# Shaping a minibinder against ThiS

How does a small protein cover exposed hydrophobic side chains while satisfying the charges around them? This site on the thiamine biosynthesis protein ThiS poses that problem, with phenylalanine, valine and methionine lying among acidic residues and arginines.

Target sequence: MNLLYNGETRETQTRYLSELLLECQVDENAVATALNGDFVPRSLRASTTLQDGDRVEVVAPMQGG

Starting binder, 82 residues: SRGPYSYSFENEDITIEILLTRYGKLSVYIEDKGRRFLFSGKVTKKQRRKFFEKVIEKLKEKGADEAAEILKKLEKEFLKLQ

Co-folded model of the target and the binder:
């Protein structure tokens, strides 16, 4: 399937957002994610399914404090 | 920068995450001692301050005063990146 990953087309065979992050070698503890504009907390990524044409945003947060 | 932005804060009781997507949706996620709040909206750059002020008011109404004060500080830092 083809996704928009941070604005760029990406082909993947993964079914869940957590698997996509692993495939992309992203530290799941170091990022915030959204699917189609909706914030997805880390605890829900393993149950959040991906569909063709989905928009995934993966952002490393700047930490305060 | 026009990229997406995220800010996070975490201590033993409180987690706050702010995410602005590249498509203009702003989300503020709060965990406060097991209570979870999520506020989201598509807001212009000029509307972001008022959005945060409304979130802060709602947190205070729900008794999440410490989270509200922390969010005030994160808002100031987040808005500097705009």
């Amino acid at each position: 399937m083809n996704l928009l990953y941070n604005g760029e087309t990406r082909e993947t065979q993964t079914r869940y957002l957590s698997e996509l992050l692993l495939e992309c070698q992203v530290d799941e503890n170091a990022v915030a994610t959204a699917l189609n504009g909706d914030f997805v907390p880390r605890s829900l990524r393993a149950s959040t399914t991906l569909q063709d044409g989905d928009r995934v945003e993966v952002v490393a947060p700047m930490q305060g404090g | 920068s026009r990229g997406p932005y995220s800010y996070s804060f975490e201590n033993e009781d409180i987690t706050i995450e702010i995410l602005l997507t590249r498509y203009g949706k702003l989300s503020v996620y709060i965990e406060d001692k097991g209570r979870r709040f999520l506020f989201s909206g598509k807001v212009t750059k000029k509307q972001r301050r008022k959005f945060f002020e409304k979130v802060i008011e709602k947190l205070k109404e729900k008794g999440a005063d410490e989270a509200a004060e922390i969010l005030k500080k994160l808002e100031k830092e987040f808005l500097k990146l705009q």

All structures and binding outcomes here are computed predictions, and none is measured. Each mutant is made from the best design so far, called the reference, which is replaced only when a mutant improves on it. Changes are always in the binder.

## The strands and the adjoining loop

Is Ser6→Asp/Leu19→Met/Glu77→Gln bad news for predicted binding? Ser6 touches target Val59 and Pro61 and pairs backbones with Met62. Leu19 meets target Phe39 and Val59, while Glu77 has no steady partner.

Prediction: Yes, bad news. The mutant cannot be placed reliably, so contacts cannot show which change is responsible.

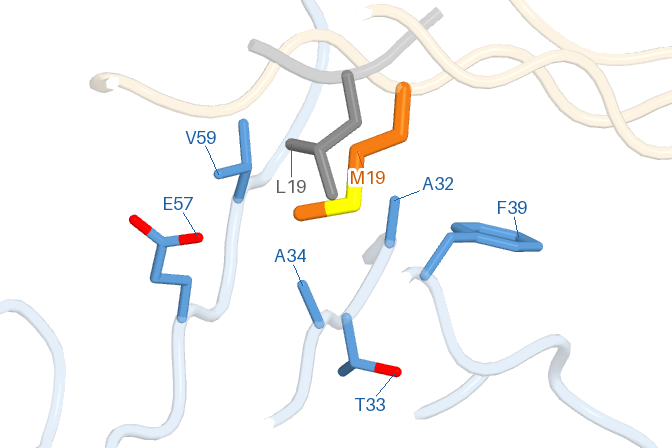
Leu19→Met, old side chain gray and new orange, with target residues including Phe39 and Val59 in blue. Dashes in these pictures mark polar contacts in a single prediction; the text counts only contacts that most of the models share.

Is Thr21→Arg/Lys25→Phe expected to bind more strongly or weakly than the reference? Thr21 rests against target Glu57; Lys25 touches target Gly37 and forms a salt bridge with Asp38.

Prediction: Far more weakly. No dependable complex emerges, perhaps because of added bulk or the lost charge pair.

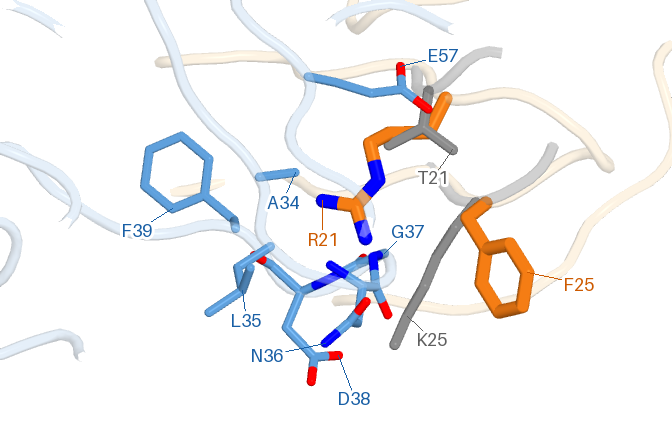
Thr21→Arg/Lys25→Phe laid onto the reference pose, near target Asp38 and Glu57.

Does Arg22→Gln/Tyr29→Arg push predicted affinity up or down? Arg22 hydrogen-bonds with target Asn6 and Glu57, and Tyr29 lies against target Phe39 and Pro61's counterpart on that side, Pro41.

Prediction: Sharply down. The binder's placement becomes uncertain. Losing the aromatic ring may matter, though neither change is isolated.

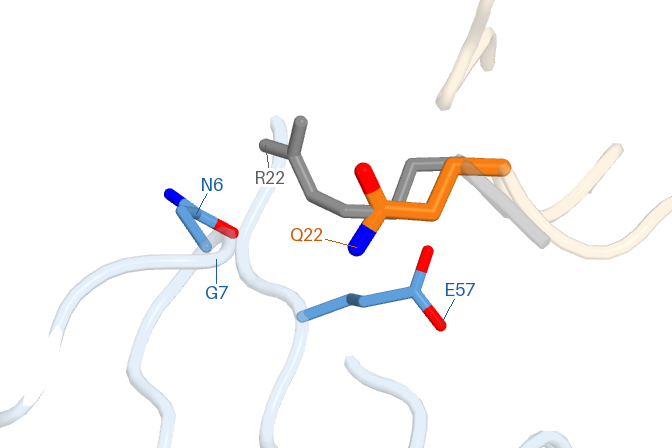
Arg22→Gln near target Asn6, Gly7 and Glu57.

Is Arg22→His, replacing that same partner of target Asn6 and Glu57, a downgrade?

Prediction: No, essentially a lateral move. Histidine makes no lasting contact, while binder Ser6 and Glu17 gain hydrogen bonds to the target backbone. The arginine appears dispensable.

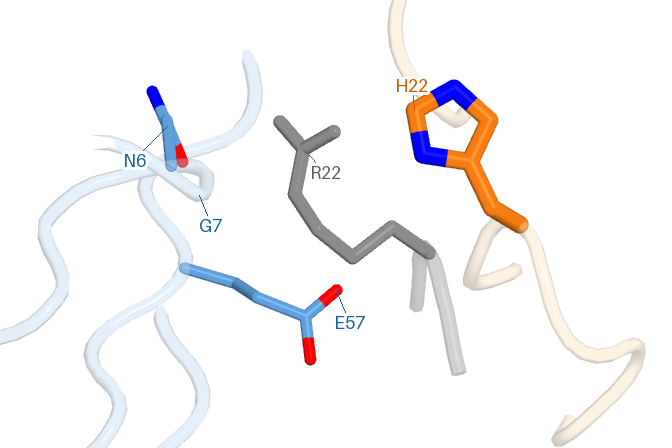
Arg22→His near target Asn6, Gly7 and Glu57.

What is the call on Tyr7→Thr, which removes a first-strand ring resting on target Met62: keep, cut or indifferent?

Prediction: Keep; modelled binding improves, making this the reference. Thr7 has no steady target contact, but binder Ser6 gains a hydrogen bond to target Val59, and binder Ser8 and Glu17 gain bonds to target Arg42. The smaller residue may let the sheet settle better.

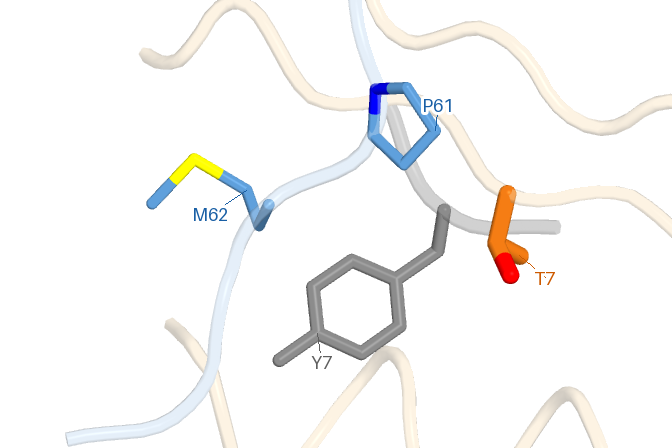
Tyr7→Thr beside target Pro61 and Met62.

## The sheet facing target Phe39

Is Tyr29→Thr bad news for predicted binding? This third-strand tyrosine covers target Phe39 and Pro41.

Prediction: Yes, very bad news. No convincing binding arrangement remains, probably because threonine cannot cover the same nonpolar surface.

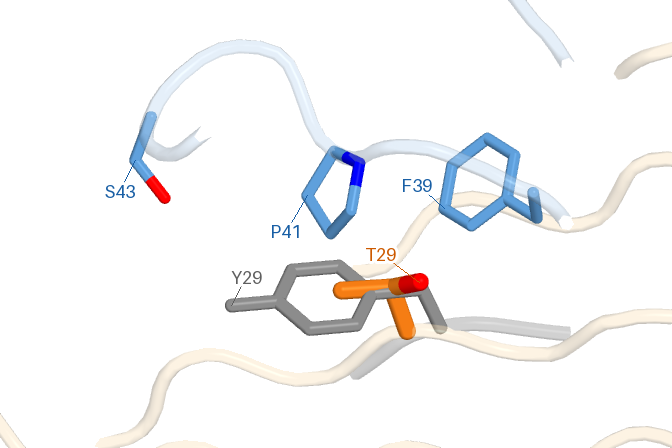
Tyr29→Thr beside target Phe39, Pro41 and Ser43.

Is Tyr5→Ala/Ser27→Phe predicted to be a stronger or weaker binder? Tyr5 contacts target Met62, and Ser27, on the third strand, contacts target Phe39.

Prediction: Stronger, and both changes carry forward. Ala5 grazes target Val59 and Ala60, while Phe27 lies against target Asp38 and Phe39. The added packing may outweigh binder Lys25 losing its bonds to target Gly37 and Asp38, although either change could supply the gain.

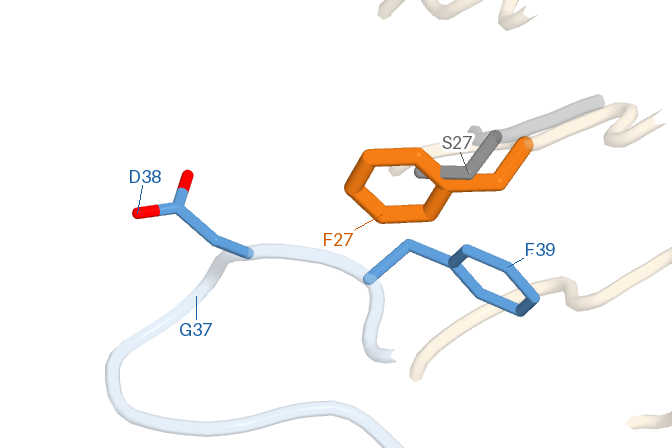
Ser27→Phe beside target Gly37, Asp38 and Phe39.

Which way does Thr21→Trp/Tyr23→Ala move computed affinity? Thr21 sits against target Glu57, which Tyr23 only brushes.

Prediction: Far down. The complex is poorly defined. Tryptophan may be too large here, but the lost tyrosine could also contribute.

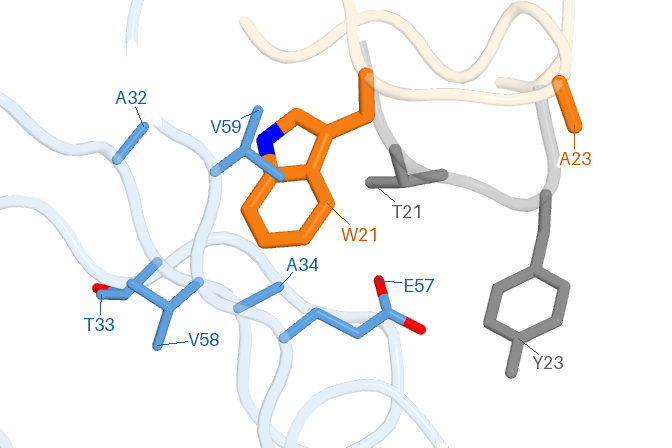
Thr21→Trp/Tyr23→Ala near target Ala34, Glu57 and Val59.

Should Leu19→Met alone be considered a downgrade? From the second strand, leucine touches target Ala32, Phe39 and Val59.

Prediction: No, it is about level, so leucine stays. Methionine additionally reaches target Thr33, Ala34 and Glu57, but wider contact brings no clear benefit.

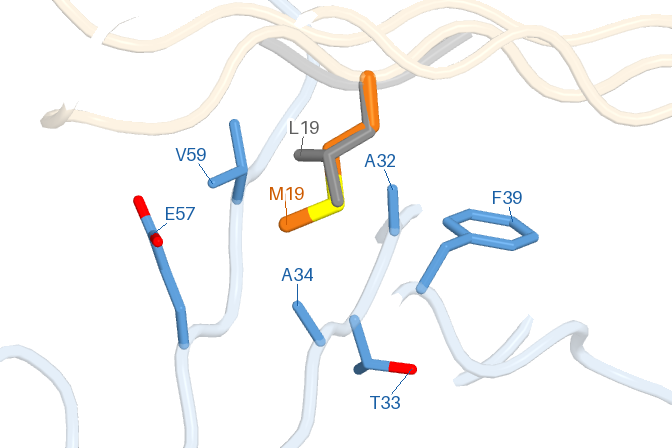
Leu19→Met among target Ala32, Ala34, Phe39 and Val59.

Keep, cut or indifferent for Glu17→Arg? This second-strand glutamate touches target Phe39, hydrogen-bonds to the backbone of target Arg42, and forms salt bridges with Arg42 and Arg45.

Prediction: Cut; computed binding worsens greatly. The binder finds no reliable position, plausibly because a positive charge now faces the target's arginines.

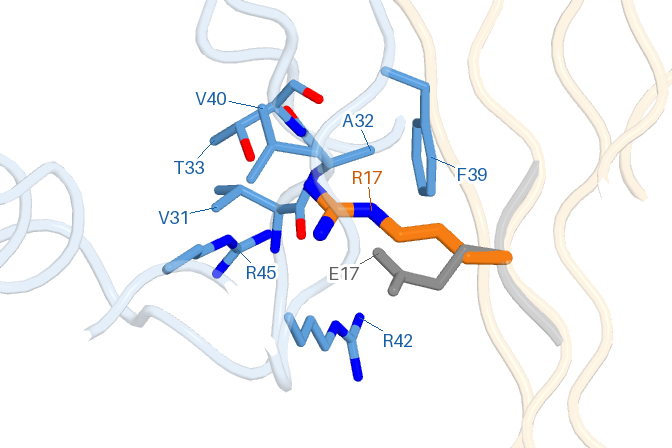
Glu17→Arg laid onto the reference pose, near target Phe39, Arg42 and Arg45.

Is Leu19→Phe, at the contact with target Ala32, Phe39 and Val59, bad news for modelled binding?

Prediction: Yes, very much so. Docking becomes uncertain. A space that accepts leucine or flexible methionine is probably too tight for a rigid ring.

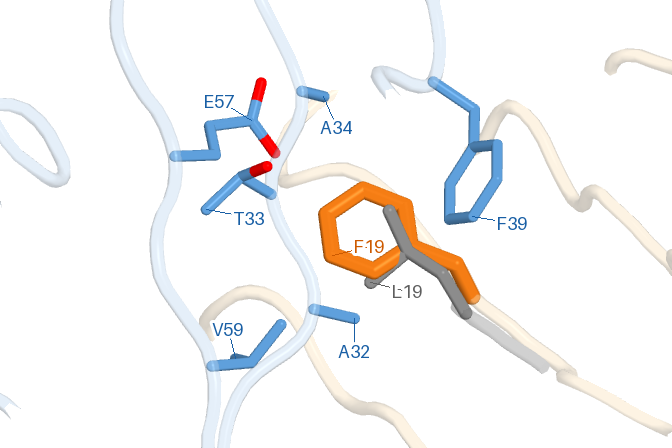
Leu19→Phe among target Ala32, Phe39 and Val59.

## The center and its polar borders

Is Ala5→Lys/Arg22→Leu/Arg36→Lys expected to bind more strongly or weakly? Ala5 skims target Val59 and Ala60, Arg22 bonds with target Asn6 and Glu57, and Arg36 brushes target Ser43 and Leu44.

Prediction: Much more weakly. Leu22 keeps the backbone bond to target Glu57 but loses Asn6, Lys5 grazes target Val59, and Lys36 has no steady partner. These modest differences do not explain so large a drop.

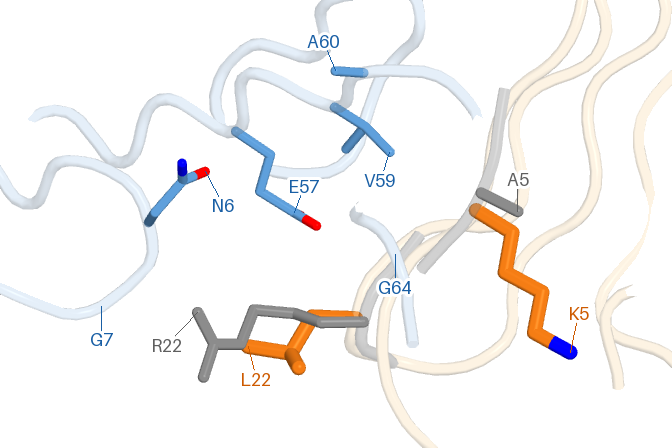
Ala5→Lys/Arg22→Leu near target Asn6, Glu57 and Val59.

Does Glu17→Phe/Phe27→Tyr send predicted affinity up or down? Glu17 pairs with target Arg42 and Arg45, and Phe27 covers target Asp38 and Phe39.

Prediction: Steeply down. No trustworthy complex forms. Lost salt bridges are a likely cause, though the added hydroxyl is not tested separately.

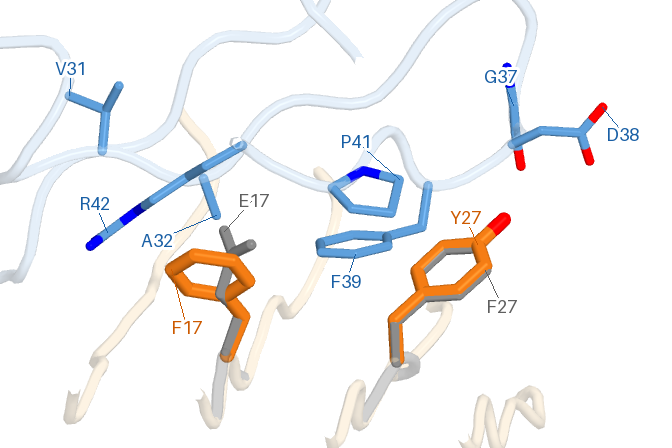
Glu17→Phe/Phe27→Tyr laid onto the reference pose, near target Asp38, Phe39 and Arg42.

Is Glu10→Ile/Leu38→Phe a downgrade? Glu10 just reaches target Arg42, and Leu38, on the fourth strand, meets target Phe39.

Prediction: Yes, a large one. Ile10 leans on target Arg42, Phe38 meets target Pro41 instead of Phe39, and binder Thr21 leaves target Glu57. The ring may displace the sheet, or the missing negative charge may matter.

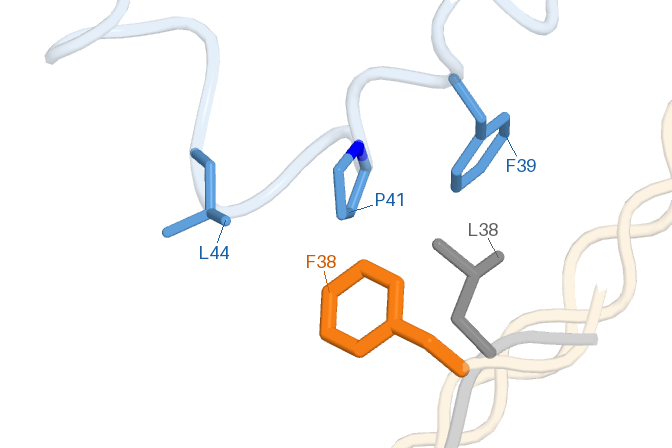
Leu38→Phe near target Phe39, Pro41 and Leu44.

What is the call on Leu19→Met/Arg22→Ser/Ser40→Glu? Leu19 touches target Ala32, Phe39 and Val59, Arg22 bonds with target Asn6 and Glu57, and Ser40 has no regular contact.

Prediction: Keep; expected binding improves, and this becomes the reference. Met19 again adds target Thr33, Ala34 and Glu57. Ser22 retains the backbone bond to target Glu57 and adds a side-chain bond, while Glu40 stays free. Since methionine alone is neutral, the gain probably needs the other changes or their combination.

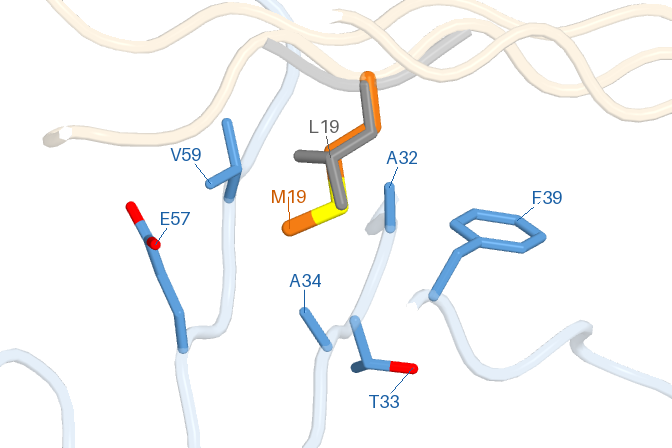
Leu19→Met among target Thr33, Ala34, Phe39 and Glu57.

Is Ser6→Gly/Glu17→Asp/Met19→Thr bad news for predicted binding? Ser6 bonds to the backbone of target Val59 and Ala60, Glu17 pairs with target Arg42, and Met19 spans the patch around target Phe39 and Val59.

Prediction: Yes, very bad news. The binding position is unresolved. Every side chain shortens, so lost reach is plausible, though no single change can be blamed.

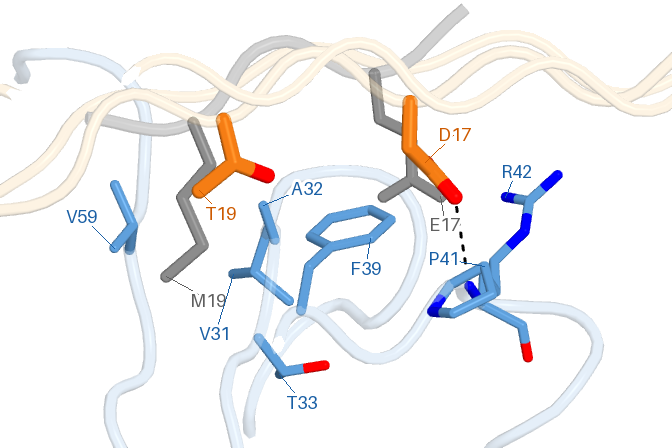
Glu17→Asp/Met19→Thr near target Phe39, Arg42 and Val59.

Is Glu10→Leu/Glu17→Arg/Lys25→Pro modelled as a stronger or weaker binder? Both glutamates form salt bridges with target Arg42, and Lys25 lightly touches target Gly37.

Prediction: Far weaker. No clear placement survives. Charge reversal probably hurts again, and proline may also disrupt the third strand.

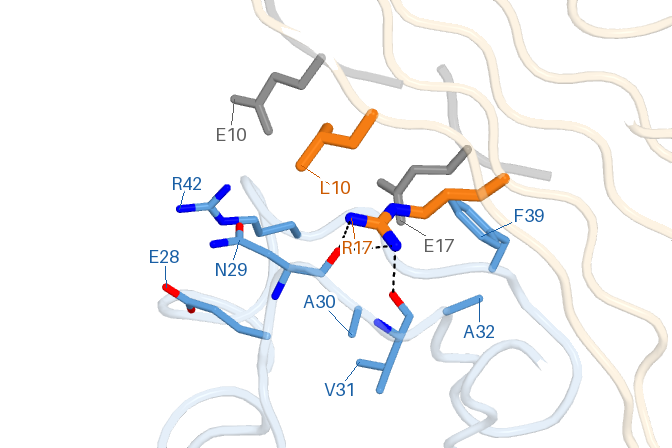
Glu10→Leu/Glu17→Arg near target Phe39 and Arg42.

## The loops and the second helix

Does Tyr23→Glu/Lys42→Asn/Leu81→Ala push computed affinity up or down? Tyr23 skims target Ala34, Gly37 and Glu57, Lys42 has no steady partner, and helical Leu81 touches target Met62.

Prediction: Up, and the changes carry forward. Glu23 forms a salt bridge with target Arg55, and Asn42 stays free. Target Met62 contacts binder Ala81 and gains binder Phe78 and a backbone bond with binder Ser6. These gains may together outweigh binder Glu40 approaching the like-charged target Asp38 and binder Thr21 leaving target Glu57.

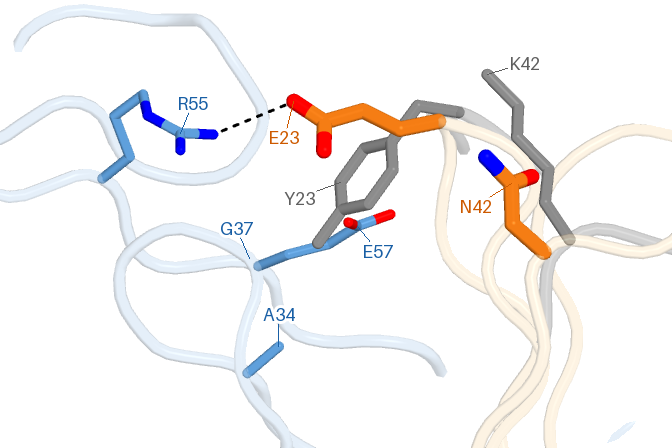
Tyr23→Glu/Lys42→Asn with target Arg55 and Glu57.

Is Arg2→Asn/Lys76→Glu a downgrade? Neither the loop arginine nor the helical lysine steadily contacts the target.

Prediction: No, a lateral move, and the reference stays. Neither replacement engages the target, which probably explains the indifference.

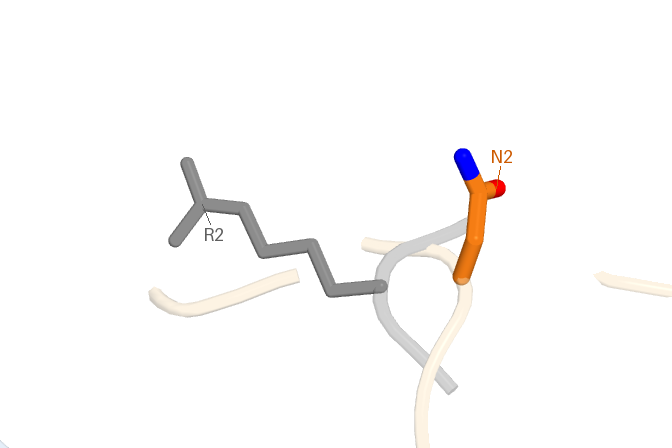
Arg2→Asn, with no target residue close enough to draw.

## The whole interface

The best design is the Tyr23→Glu/Lys42→Asn/Leu81→Ala mutant, which also inherits Tyr7→Thr, Tyr5→Ala/Ser27→Phe and Leu19→Met/Arg22→Ser/Ser40→Glu. It is predicted to be far better than the start, with a confidently modelled interface.

Final sequence: SRGPASTSFENEDITIEIMLTSEGKLFVYIEDKGRRFLFEGNVTKKQRRKFFEKVIEKLKEKGADEAAEILKKLEKEFLKAQ

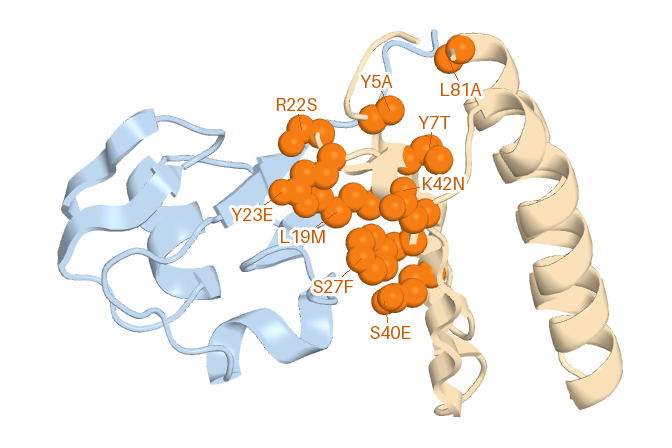
The final complex, target pale blue and binder pale orange, with side chains that differ from the start as orange spheres.

What does this target want from a binder? The predictions favor a nonpolar cover over target Phe39 and its neighbors: tyrosine at binder position 29, leucine or methionine at 19 and, on evidence from combined changes, phenylalanine at 27 and leucine at 38.

Around that center, they favor glutamate at binder position 17 facing target Arg42, supported by binder Glu10 and Ser8, and threonine over tyrosine at 7. The favored design also uses serine at 6 to bond with the target backbone, serine at 22 for target Glu57 and glutamate at 23 for target Arg55, though none is tested alone.

The predictions argue against arginine at binder position 17, phenylalanine at 19 and threonine at 29. Bulky residues at 21 also look risky, although they appear only alongside other changes.